# Side-chain changes in a minibinder against the IRS-2-A PH domain

The target was the PH domain of *Xenopus laevis* insulin receptor substrate 2-A: DVRKRGYLRKQKHGHKRYFVLRSQSHLGPARLEYYDNEKKFRSGQRSGCHPKRVIPLYLCFTVSRRADAKNKHLVALYTKDEYFAMAAENEQEQDGWYQALSELIN

The starting design was an 85-residue minibinder: SNEGLTPAQKTLKKFADAIINRAEKEAEEGLAKKDPKKYVEAMAYLKRERERVHGGLKTKSRQQIMAELEAIAQHVDKVIVEVDQ

Co-folded model of the target and the binder:
């Protein structure tokens, strides 16, 4: 059910995480997860190791492309209670994540 | 105020405020120390745009409101990026 995966940085502290976008399936609702690294993701596939965080996409009312002084290519999720942004290295990567997330949120 | 809004319009107002509140926070972080004049201008712009968005809640679609909010946030982003350069 993996729609897209790869490294991005969290906006504020810049922590690099392995993000996994999952479509709705028998395994769960459409959701964005992240792991400390790709190794933790691969271990989770075999042993049931849990992602560090899961954001169900039904909680998100929109996704935006944003920018700030440090990060020119942000993808931001808005939920009722939270703003969560991920930094891509370039516009192509930003657009890829934006489109994939938008597809599953809308 | 929420006077006369449907439940869906109240929800959209909350979304609008969340987006604008975030833009205010980003303006403070990106402009307040670097260019206080542009910070004051950005905050005034966001206040006016919040009022304009609220004024349209009864007459505009969710899609129209969300598009306005995107443009508002991106305007402030552009100022922040420009000042950093």
């Amino acid at each position: 059910d993996v729609r897209k995966r790869g490294y991005l940085r969290k906006q504020k502290h810049g922590h690099k995480r392995y993000f996994v976008l999952r479509s709705q399936s028998h395994l769960g609702p459409a959701r964005l997860e992240y792991y400390d690294n790709e190794k933790k993701f691969r271990s989770g596939q075999r042993s049931g190791c849990h992602p560090k965080r899961v954001i169900p996409l039904y909680l998100c009312f929109t996704v935006s492309r944003r920018a700030d002084a440090k990060n020119k290519h942000l993808v931001a999720l808005y939920t009722k209670d939270e703003y969560f942004a991920m930094a891509a290295e370039n516009e192509q990567e930003q657009d890829g994540w934006y489109q994939a997330l938008s597809e599953l949120i809308n | 105020s929420n006077e006369g809004l449907t439940p869906a319009q109240k929800t959209l107002k909350k979304f609008a405020d969340a987006i604008i509140n975030r833009a205010e926070k980003e303006a403070e972080e990106g402009l307040a120390k670097k260019d206080p004049k542009k910070y004051v201008e950005a905050m005034a712009y966001l206040k006016r745009e919040r009022e304009r968005v609220h004024g349209g809640l009864k007459t505009k679609s969710r899609q129209q409101i969300m598009a306005e909010l995107e443009a508002i946030a991106q305007h402030v982003d552009k100022v922040i990026v420009e000042v950093d350069q």

The site comprised a strand surface, including target F61 to R66, Y78 and Y83, and neighbouring loops bearing Q11, K12, A67 to A69, K72 and K80. Binder helix 1 lay over the aromatic residues, while helix 3 ran from target F61 towards K72. All structures and binding effects here were model predictions, and experiments might show otherwise. Each trial altered the incumbent, the best design up to that point.

## Trial 1: R22V + A73M

Binder R22 hydrogen-bonded to target Q11 and rested on Y83, while binder A73 touched target R66. With valine and methionine in their places, predicted binding was greatly reduced. V22 had no steady partner, M73 met target R66, Y78 and Y83, and the binder shifted, losing contacts with target F61 and T62. The bulkier methionine may have displaced it, though this trial could not separate the changes.

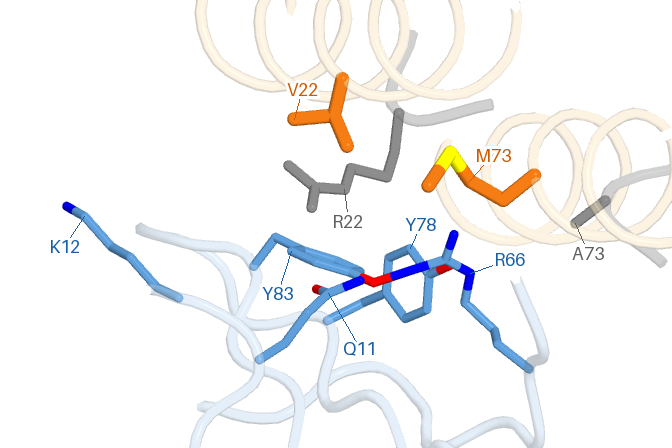
R22V + A73M near target Q11, R66, Y78 and Y83, with old side chains gray, new ones orange and target residues blue. Each close-up shows one of several predicted models, with close polar atoms joined by dashes; the text follows the consensus of the predictions, so the two can differ.

## Trial 2: R22P + E26V

Proline replaced binder R22, the partner of target Q11 and Y83, and valine replaced E26, which lay near the like charge of target D68. The variant was a far poorer predicted binder and could not be placed reliably. Proline lacks the amide hydrogen needed within a helix, so it probably disrupted helix 1.

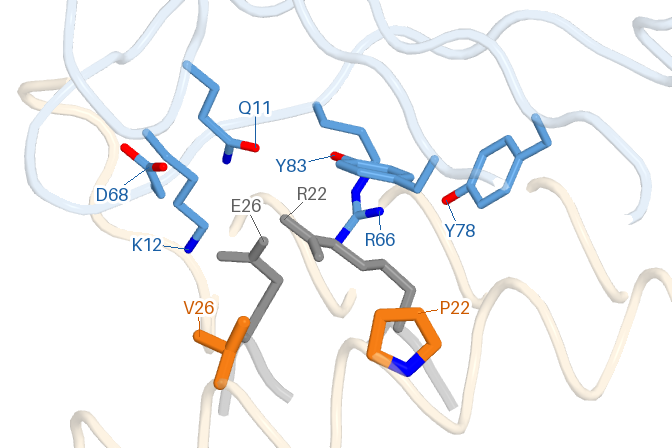
R22P + E26V laid onto the earlier pose, near target Q11, D68 and Y83.

## Trial 3: A73M

Binder A73, which touched target R66, became methionine on its own. This was predicted to weaken binding severely. M73 reached target R66 and Y78, but binder I19 and R62 both lost their hold on target F61. The position apparently had too little room for a long side chain.

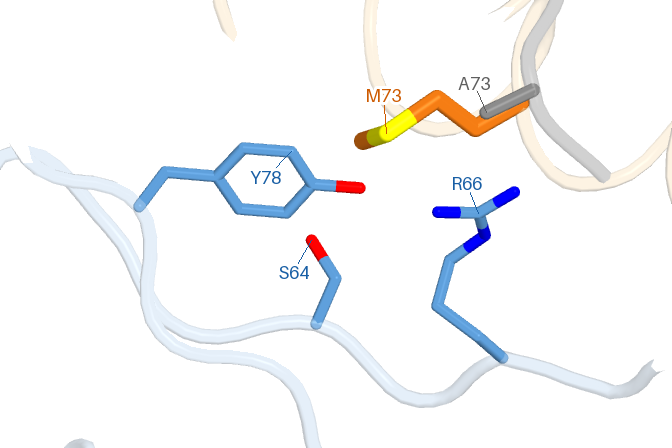
A73M beside target S64, R66 and Y78.

## Trial 4: I19E + V81E

Glutamate replaced both binder I19, which lay against target F61 and Y78, and binder V81, which touched target K72. Predicted binding fell sharply, and no dependable arrangement of the complex emerged. Burying a charge against aromatic rings was a plausible cause, although V81E may have contributed.

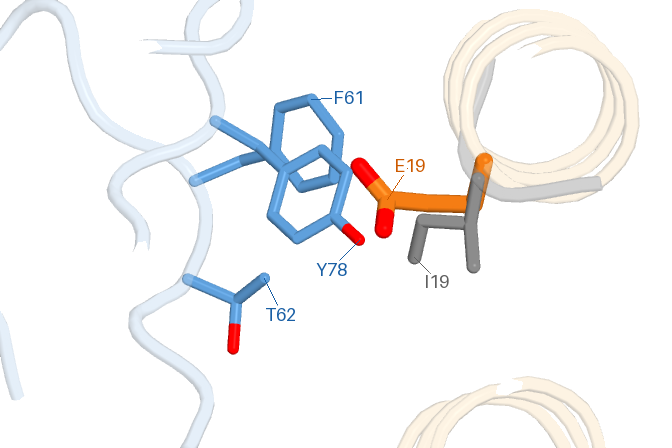
I19E laid onto the earlier pose, near target F61, T62 and Y78.

## Trial 5: K34I + A73L

Binder K34, which only grazed target A69, became isoleucine, and A73, next to target R66, became leucine. The result was a much poorer predicted binder whose placement was uncertain. Crowding at position 73 would agree with the methionine result, but leucine was not tested alone.

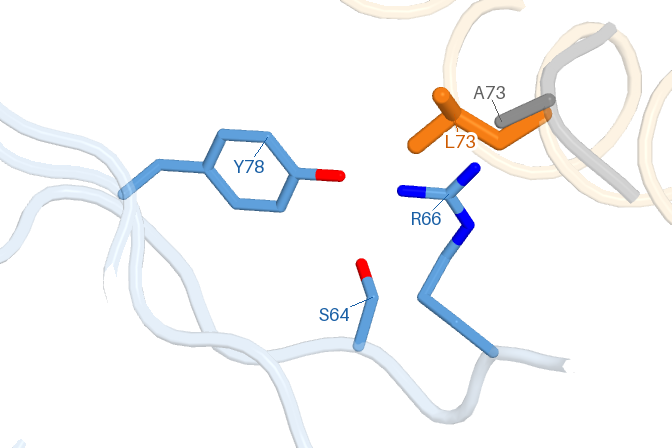
A73L with target S64, R66 and Y78.

## Trial 6: D84A

Near the end of helix 3, binder D84 touched target A69 and formed a salt bridge with K72. Shortening it to alanine improved predicted binding, and this variant became the incumbent. A84 kept the A69 contact without the bridge. An exposed ion pair may have been worth less than alanine's helical preference and easier burial.

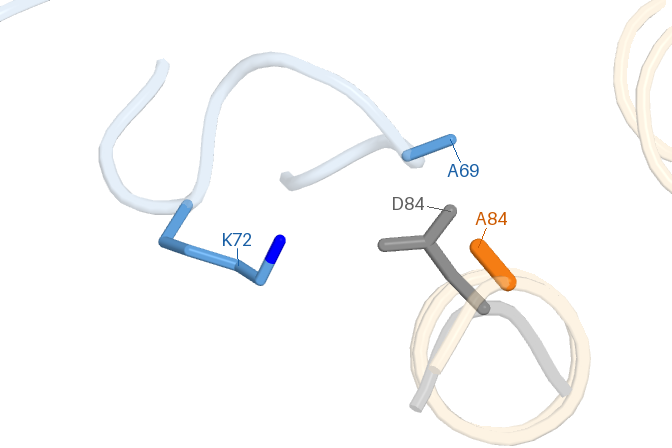
D84A beside target A69 and K72.

## Trial 7: M66S

Binder M66 covered target F61 and T62. Serine in its place was predicted to weaken binding greatly. S66 scarcely reached either residue, and the binder shifted, with its F15 and I19 leaving target F61. Methionine's long nonpolar chain seemed to hold this hydrophobic cluster together.

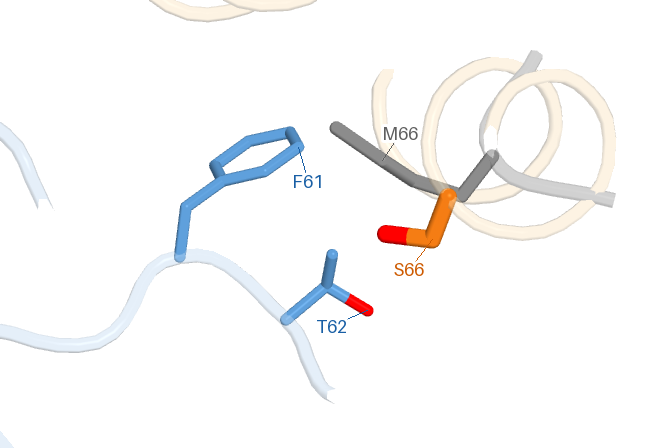
M66S opposite target F61 and T62.

## Trial 8: I19V

Binder I19, spanning target F61 and Y78, was trimmed by one carbon to valine. Predicted binding was reduced. V19 retained Y78 but lost F61, suggesting that isoleucine's reach mattered more than a new salt bridge between binder E26 and target R66.

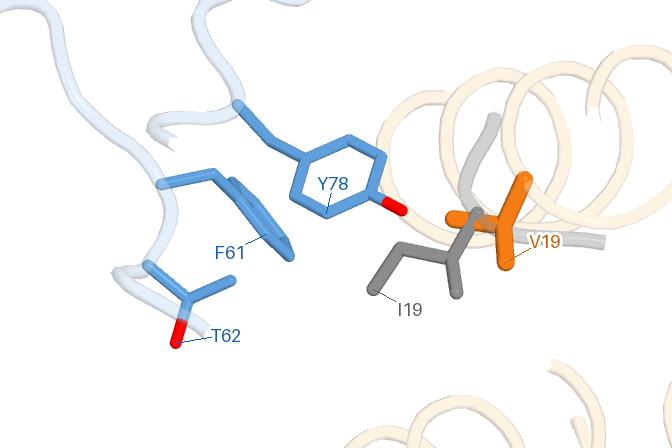
I19V with target F61, T62 and Y78.

## Trial 9: I19H + R22Y

Histidine replaced binder I19, against target F61 and Y78, and tyrosine replaced R22, against target Y83. Together they gave a far poorer predicted binder. Y22 still met Y83, but H19 held only Y78. Losing F61 echoed the I19V result, and histidine's polarity or tyrosine's bulk may have added to the cost.

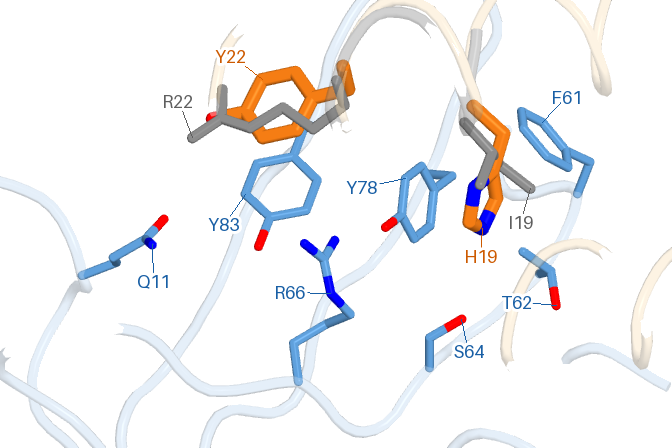
I19H + R22Y near target F61, Y78 and Y83.

## Trial 10: V81N + A84I

Binder V81, in contact with target D68 and K72, became asparagine, while A84, on target A69, became isoleucine. Predicted binding was much reduced, leaving no trustworthy structure to inspect. Either polarity at position 81 or branching at 84 could have spoiled the fit against this loop.

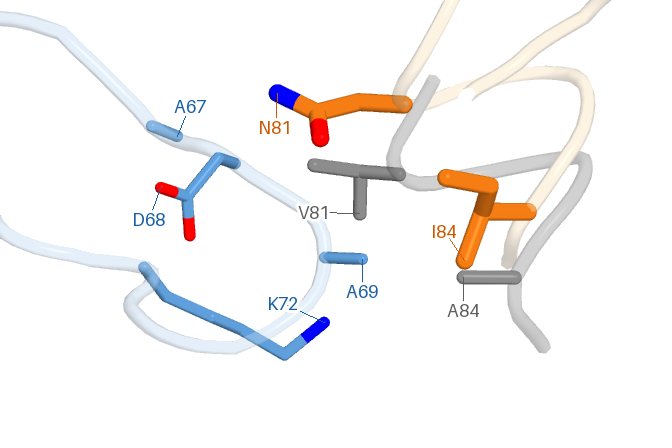
V81N + A84I alongside target A67, D68, A69 and K72.

## Trial 11: R22Y + A84L

Tyrosine replaced binder R22 at target Y83, and leucine replaced binder A84 at target A69. The pair was predicted to weaken binding substantially, and the binder's position was unresolved. A rigid ring at 22 or extra bulk at 84 might have fitted badly, but no contacts were available to decide.

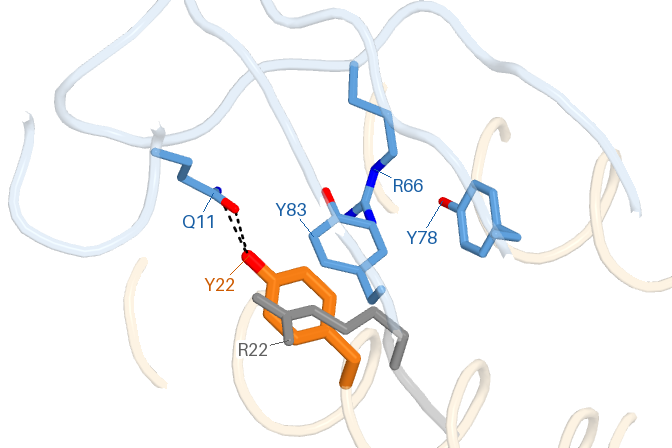
R22Y among target Q11, R66, Y78 and Y83.

## Trial 12: E70S + Q74M

Binder E70 leaned on target S64, and binder Q74 hydrogen-bonded to the backbone of target R65. Changing them to serine and methionine produced a much poorer predicted binder. Neither new residue engaged the target steadily, and binder I19 and M66 lost target F61. Helix 3 had probably lost support along the strand, since methionine cannot reproduce glutamine's hydrogen bonding.

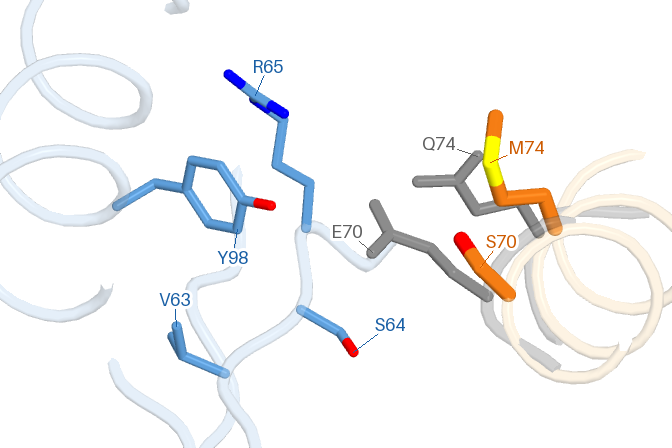
E70S + Q74M near target V63, S64, R65 and Y98.

## Trial 13: N2D + R22V

Binder N2, a loop residue with no lasting target contact, became aspartate, and R22, on target Y83, became valine. Predicted binding was essentially unchanged, and the incumbent stayed. D2 remained unengaged, whereas V22 met target Y78 and Y83. Binder E26 gained a salt bridge to target K12, perhaps offsetting contacts lost by binder E70 and Q74. Valine thus appeared tolerable, consistent with A73M having driven the loss in trial 1.

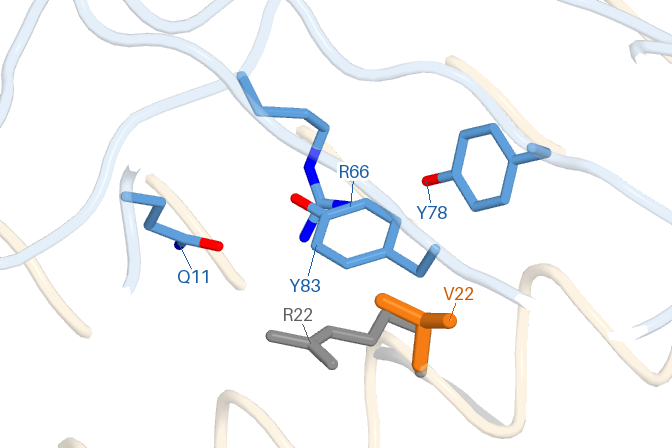
R22V with target Q11, R66, Y78 and Y83.

## Trial 14: A84T

Threonine replaced binder A84, which rested on target A69. The change was predicted to weaken binding. T84 kept that contact and binder E26 gained a salt bridge to target R66, so the contacts did not explain the loss. Threonine's lower helical propensity was one possibility.

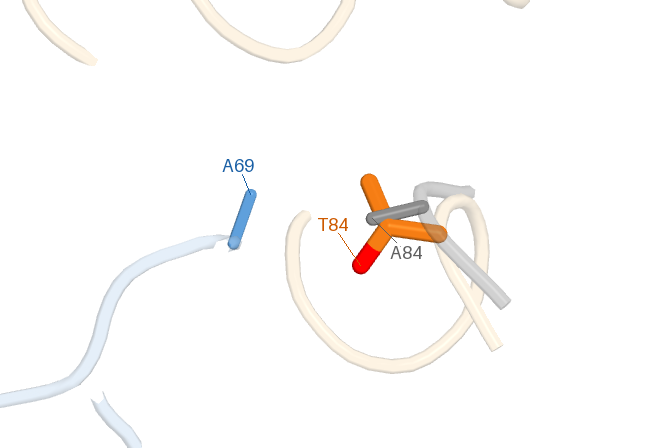
A84T next to target A69.

## Trial 15: A18I + R22V

Binder A18, which just brushed target F61, became isoleucine, while R22, on target Y83, became valine. This variant was a better predicted binder and became the incumbent. I18 lay against target F61 and K80, V22 against Y78 and Y83, and binder F15 also reached K80. Because R22V had been neutral alongside N2D, fuller nonpolar coverage by I18 was the likelier source of the gain, though it was not isolated.

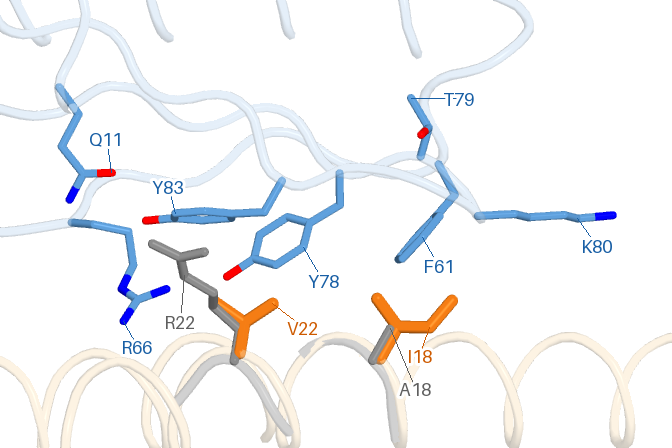
A18I + R22V near target F61, Y78, K80 and Y83.

## Trial 16: F15Q + V22R

Glutamine replaced binder F15, which touched target F61 and K80, and arginine returned in place of V22, on target Y78 and Y83. Predicted binding stayed about level, so neither change was kept. Q15 retained F61, R22 contacted both tyrosines, and binder E70 gained a salt bridge and a backbone hydrogen bond with target R65. These may have compensated for the missing ring.

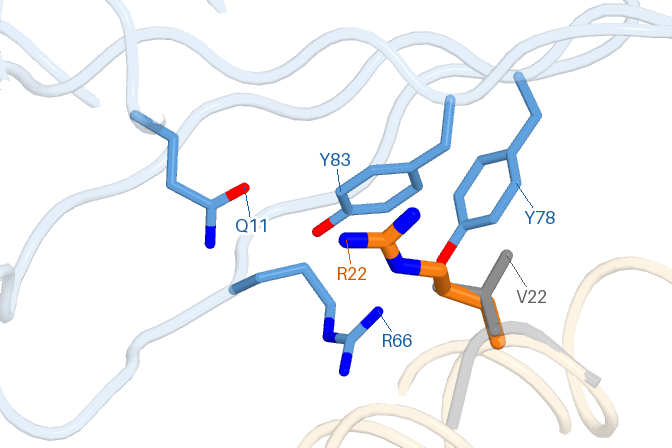
V22R among target Q11, R66, Y78 and Y83.

## The final design: A18I + R22V + D84A

The best design came from trial 15 and was a far better predicted binder than the start, with a confidently modelled interface.

Its sequence was: SNEGLTPAQKTLKKFADIIINVAEKEAEEGLAKKDPKKYVEAMAYLKRERERVHGGLKTKSRQQIMAELEAIAQHVDKVIVEVAQ

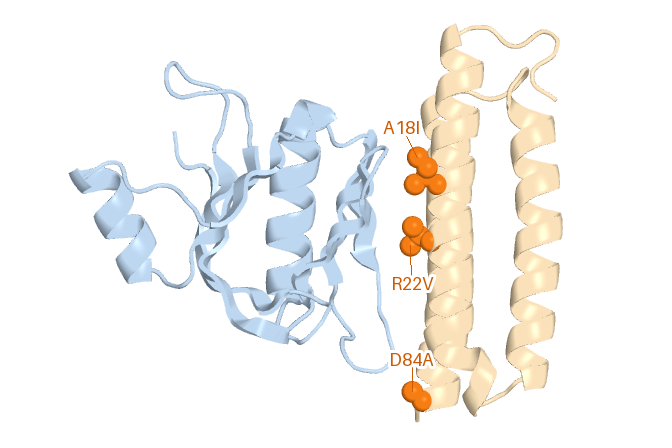
The whole final complex, with the target pale blue, the binder pale orange and side chains that differ from the start as orange spheres.

The predictions favored continuous nonpolar cover over target F61, Y78 and Y83. Binder I19 and M66 carried this patch, and shortening either was costly. Isoleucine at 18, introduced with valine at 22, extended it. Position 22 accepted valine or arginine, and position 15 tolerated glutamine in place of phenylalanine when paired with R22.

Along helix 3, the predictions favored alanine at 73, facing target R66, and at 84, facing target A69, even at the expense of a salt bridge. The best design also retained hydrogen bonds from binder R62, Q74 and D77 to the target backbone, a salt bridge from D77 to target R66, and nonpolar I80 and V81 against the target loop, although none was tested singly. The predictions argued against enlarging positions 73 or 84 and, on evidence from paired changes only, against polar residues at 19 or 81, proline or tyrosine at 22, and replacing E70 and Q74 together. Above all, they disfavored changes that loosened the binder's packing around target F61.